The target was 2-amino-4-hydroxy-6-hydroxymethyldihydropteridine pyrophosphokinase from Porphyromonas.

Target sequence: MNTHHHIVISIGSNYAAETNIPAAMRLLRDSYPTIRFSKPIENAPIDFPYPSGLFTNLTAHFYSSENREEVGRKLKGIELQLGRTYTKPFDGRVAIDLDLIVWNNTILKNVDYSRPYIQSGLQELRINIQTQLNMTKESRSETFFHNKPNNWNCAQAVQKGFQDLTGMTDEAIEEEYRSKGGGRAEGGLCGALYSANRILESKGLQPVSQEFQAHAGGITCRELKGELKFPCNNCVRLAEELVEQRLSESQTID

Starting nanobody, numbered sequentially along the chain: QVQLVESGGGLVQAGGSLRLSCAASGYSISSYDMGWFRQAPGKEREGVAAMSKDDGSTLYADSVKGRFTISRDKGKNTVYLQMDSLKPEDTATYYCAAARQFKPSSSDNHWGQGTQVTVSS

All structures and binding outcomes here were computational predictions, and none was measured.

## Round 1: F102S/D108Y

The predicted effect of F102S/D108Y, judged against the starting design, was a large reduction in binding. In the binder's CDR3, F102 had rested against target P49 and Y50, and D108 had formed a salt bridge with target K109. The variant could not be placed reliably on the target. Losing the aromatic contact, the charge pair or both might have been responsible.

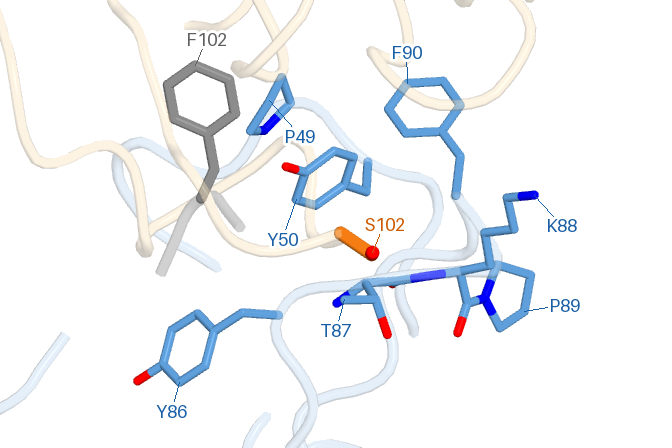
F102S on the earlier pose near target P49 and Y50, with the old side chain gray, the new one orange and target residues blue. Each close-up shows one of several predicted models, with close polar atoms joined by dashes; the text goes by what most predictions agree on, which may be fewer bonds.

## Round 2: S105K/S106D

With S105K/S106D, binding was likely to be poorer. These CDR3 serines had hydrogen-bonded to target D112 and D47, respectively, and no dependable pose emerged without them. An aspartate at 106 might have repelled target D47, or the lysine might have needed too much room.

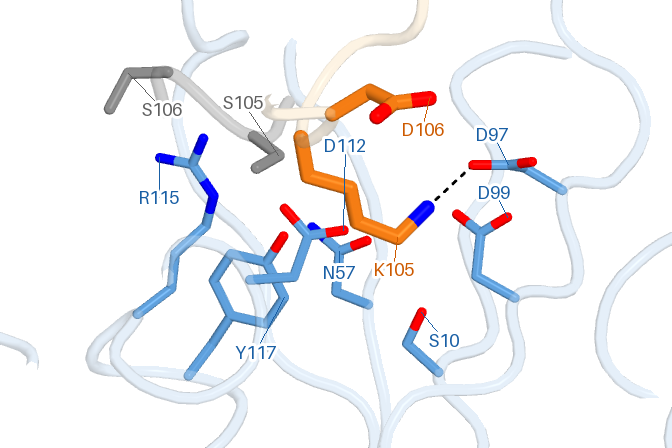
S105K/S106D near target D97, D99, D112 and R115.

## Round 3: P104Y

Relative to the working design, still the original, P104Y weakened the predicted interaction. The CDR3 proline had nestled against target F48 and F55, with a backbone hydrogen bond to target R115. The variant's position was uncertain. Proline is compact and restricts the backbone, so tyrosine may have disturbed both the fit and the loop's shape.

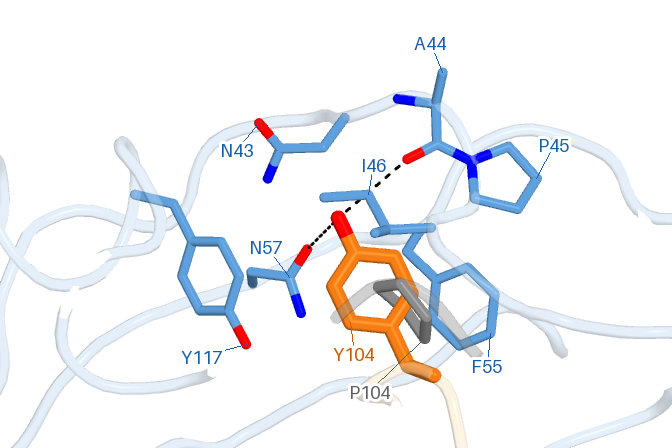
P104Y near target P45, F55 and Y117.

## Round 4: S105V/D108S

S105V/D108S probably cost affinity in the model. Valine lacked the hydroxyl with which binder S105 had bonded to target D112, and serine lacked the charge that had paired binder D108 with target K109. No trustworthy complex was obtained, and the two changes could not be judged separately.

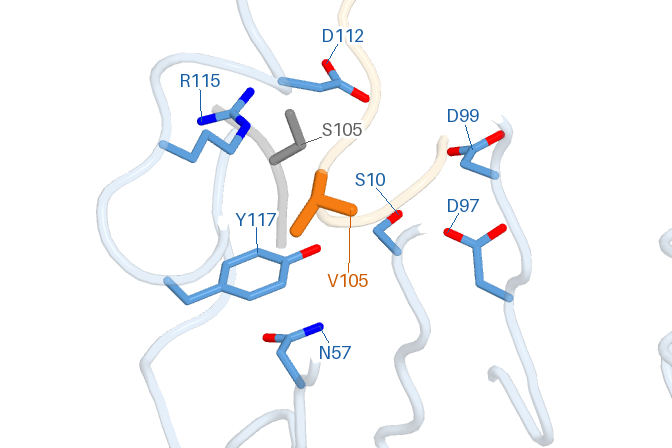
S105V near target D112, R115 and Y117.

## Round 5: N109Y

N109Y improved predicted binding. The asparagine, late in CDR3, had only grazed target D47, whereas tyrosine lay against that residue and hydrogen-bonded to its backbone. A large ring with a polar tip plausibly suited the site by supplying surface contact and a hydrogen bond together.

The pose also shifted. Among other adjustments, binder F37 reached target F48, binder F102 lost its backbone bond to target Y50, and binder K103 moved away from the like-charged target R84. The gain may therefore have extended beyond the tyrosine itself. This variant became the working design.

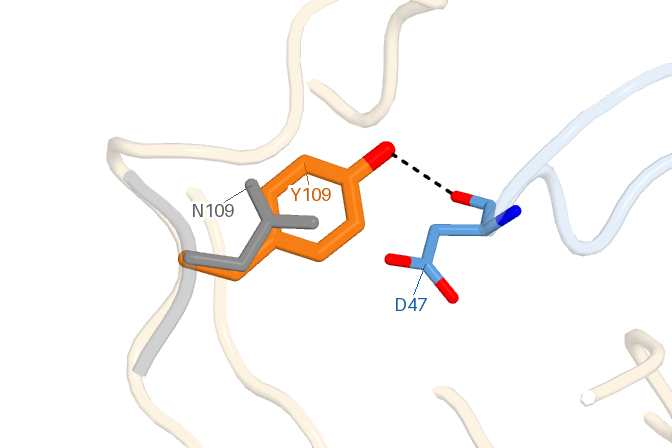
N109Y beside target D47, with the old binder laid onto the new pose.

## Round 6: P104Y

When P104Y was compared with the new working design, the predicted advantage went to the working design. Proline had touched target F55 and D97. Tyrosine kept the F55 contact, reached target P45 and Y117, and hydrogen-bonded to target N43 and N57. However, binder Y109 no longer lay against target D47, suggesting that accommodating the ring had a cost elsewhere in the loop.

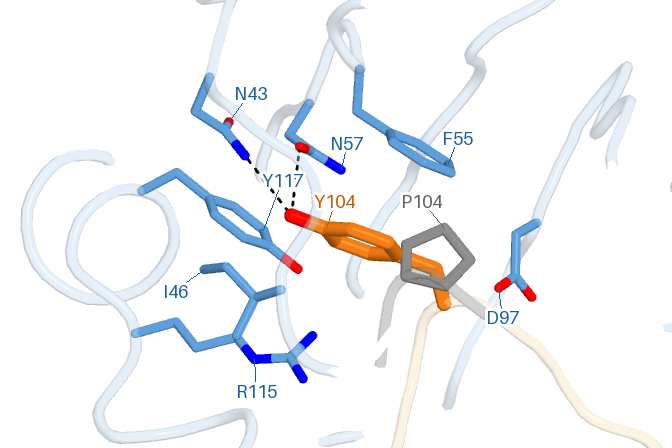
P104Y among target N43, F55, N57 and Y117.

## Round 7: D54L

The effect of D54L on predicted binding was essentially neutral. The CDR2 aspartate had brushed target T87, while leucine leaned against target K88, and binder P104 gained a contact with target V94. Leucine can cover the hydrocarbon portion of a lysine, but that apparently offered little here. The working design kept D54.

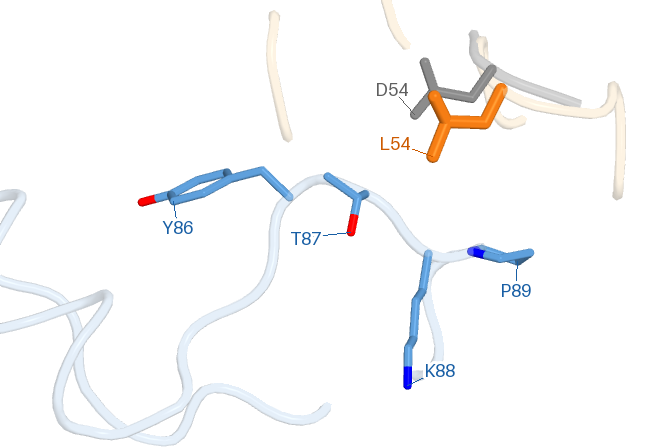
D54L beside target T87 and K88.

## Round 8: R100L/F102P

With R100L/F102P, binding was expected to be far poorer. In CDR3, R100 had touched target D254 and F102 had covered target P49 and Y50. The variant found no convincing pose. Both large losses so far had involved removing the F102 ring, which suggested that it mattered, although each had included a second change.

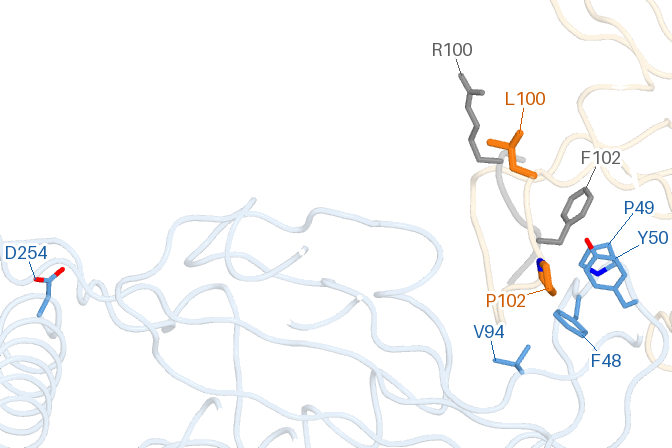
R100L/F102P near target P49, Y50 and D254.

## Round 9: L59I

Relative to the working design, L59I strengthened the predicted interaction. This CDR2 leucine had contacted target Y50, P51, F90 and D91. Isoleucine retained only Y50 and P51, and binder A50 lost its contact with target Y50. These losses did not explain the gain, though a side chain branched nearer the backbone may have fitted the hydrophobic patch more comfortably. I59 joined Y109 in the working design.

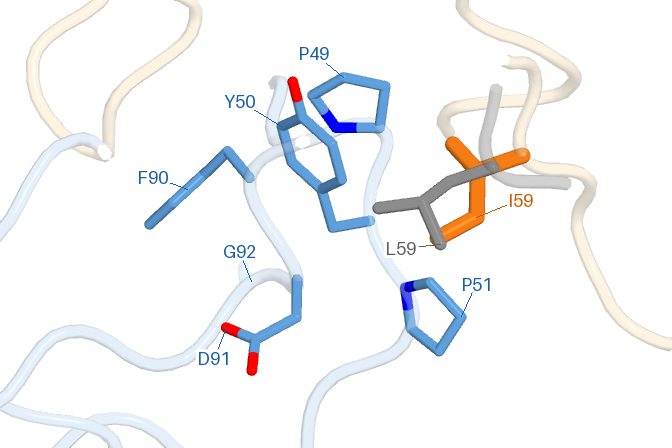
L59I near target Y50, P51, F90 and D91.

## Round 10: P104Y

In this background, P104Y amounted to a probable loss of modelled affinity. Proline had sat against target F55, V94 and D97. Tyrosine gave up V94 and added hydrogen bonds to target N57 and Y117, while neighboring binder K103 lost its salt bridge to target D99. The new bonds seemed insufficient to offset disruption of the loop.

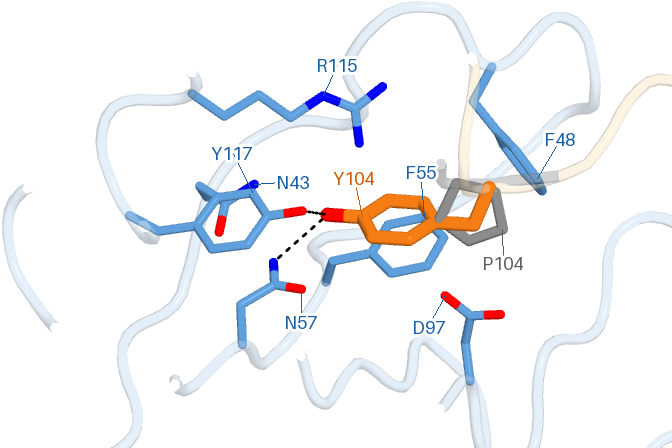
P104Y among target F55, N57, D97 and Y117.

## Round 11: Q101D

Q101D weakened predicted binding. The CDR3 glutamine had lain against target Y86, and aspartate preserved that contact while adding a salt bridge to target R84. The contacts alone did not account for the result. One possibility was that stripping water from the charged group cost more than the pairing returned.

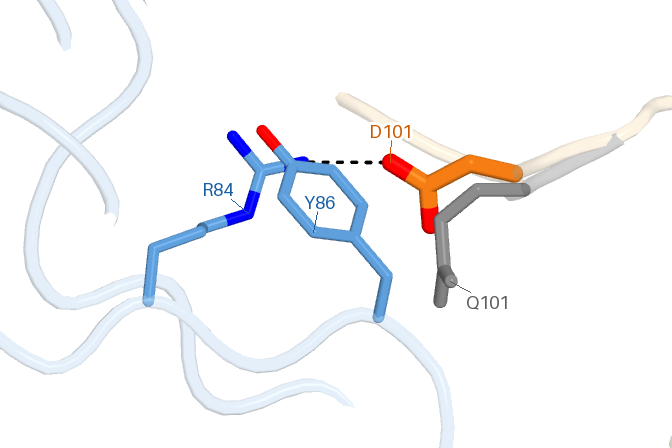
Q101D beside target R84 and Y86, with the old binder laid onto the new pose.

## Round 12: I59L/Q101P

Between I59L/Q101P and the working design, the prediction strongly favored the working design. Leucine at binder position 59 regained target F90, but this reversed the gain of round 9. Proline at binder position 101 lost target Y86 and only skimmed target Y50. That loss, or the constraint on the CDR3 backbone, may have deepened the decline, but Q101P was not tried alone.

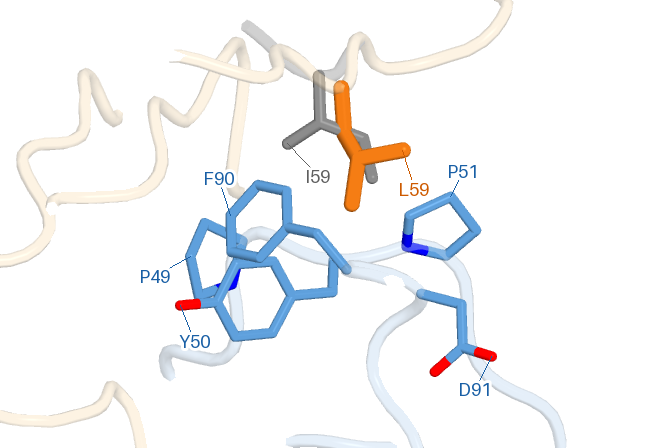
I59L near target Y50, P51 and F90.

## Round 13: M51G/S106G

The predicted effect of M51G/S106G was an improvement. In CDR2, M51 had made no consistent target contact, and glycine only approached target F90. In CDR3, S106 had hydrogen-bonded to target D47, R115 and D112, whereas glycine formed a backbone-to-backbone bond with target I46.

Nearby, binder P104 gained target N14 and P45 but lost its D97 and R115 contacts. Binder K103 settled against target D97, and binder S105 lost its bond to target D112. Glycine's small size and flexibility may have let the loop reseat, although neither change could be credited alone. Both entered the working design.

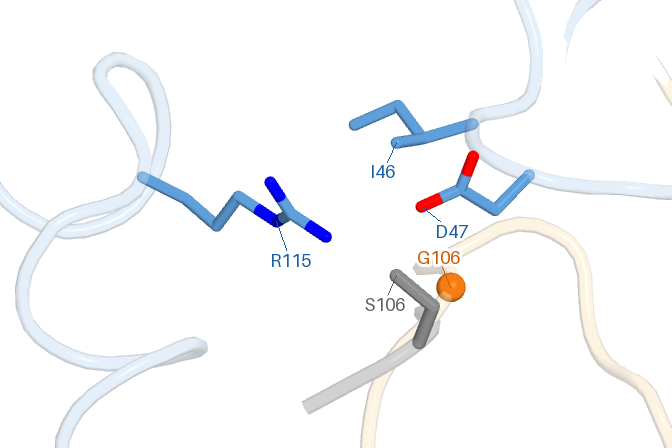
S106G near target I46, D47 and R115, with the old binder laid onto the new pose.

## Round 14: P104Y

With P104Y added to this design, binding was predicted to be much poorer. Proline had been surrounded by target N14, P45, F48, F55 and V94, and its backbone had bonded to that of target I46. Tyrosine kept only F55 of these, reaching instead to target N43, N57 and Y117. The pose shifted, and binder D33, A50 and S52 all lost target F90. The larger ring apparently disturbed even distant parts of the interface.

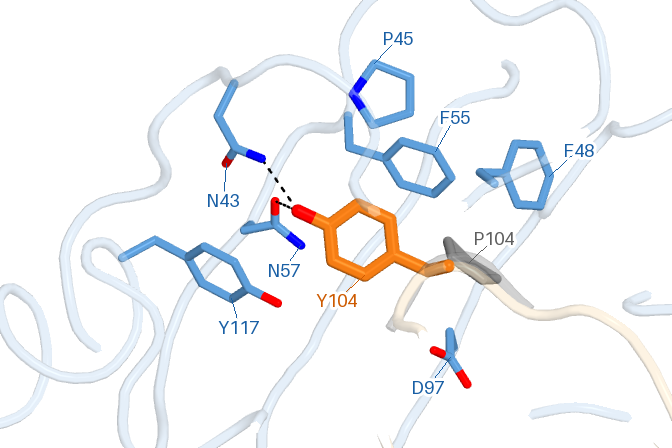
P104Y near target N43, F55, N57 and Y117, with the old binder laid onto the new pose.

## The resulting design

The best design carried M51G/L59I/S106G/N109Y. It was predicted to bind far better than the starting nanobody, with a confidently modelled interface.

Final sequence: QVQLVESGGGLVQAGGSLRLSCAASGYSISSYDMGWFRQAPGKEREGVAAGSKDDGSTIYADSVKGRFTISRDKGKNTVYLQMDSLKPEDTATYYCAAARQFKPSGSDYHWGQGTQVTVSS

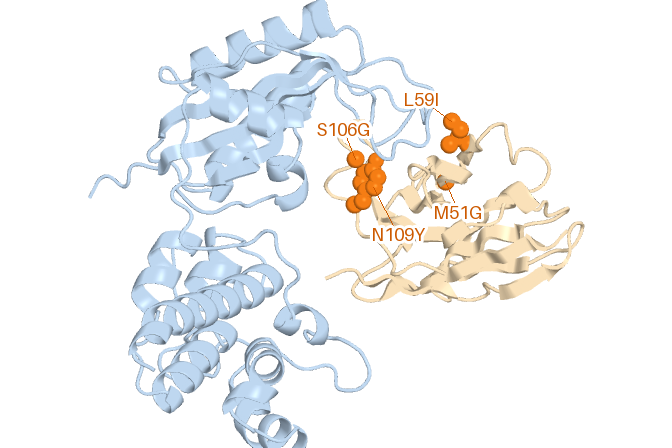
The whole final complex, with the target pale blue, the binder pale orange and side chains that differ from the start as orange spheres.

The predictions favored a binder that fitted closely against the target loop from P45 to Y50. That meant a compact proline at binder position 104, beside target F48 and F55, and tyrosine at 109, against target D47. Glycine was favored at 106, next to the target I46 backbone, at least alongside G51. Aromatic F102, over target P49, appeared worth keeping. Isoleucine was preferred to leucine at binder position 59, which contacted target Y50 and F90 in the final model.

Around this core, the preferred design kept neutral Q101 against target R84 and Y86, along with salt bridges from binder K103 to target D97 and D99, binder D108 to target K109, and binder R45 to target D47.

The predictions argued against tyrosine at binder position 104 in every background tried, and against aspartate or, less certainly, proline at 101. Paired changes that removed F102, S105 or D108 also fared poorly. Added contacts appeared useful only when the rest of the interface could accommodate them.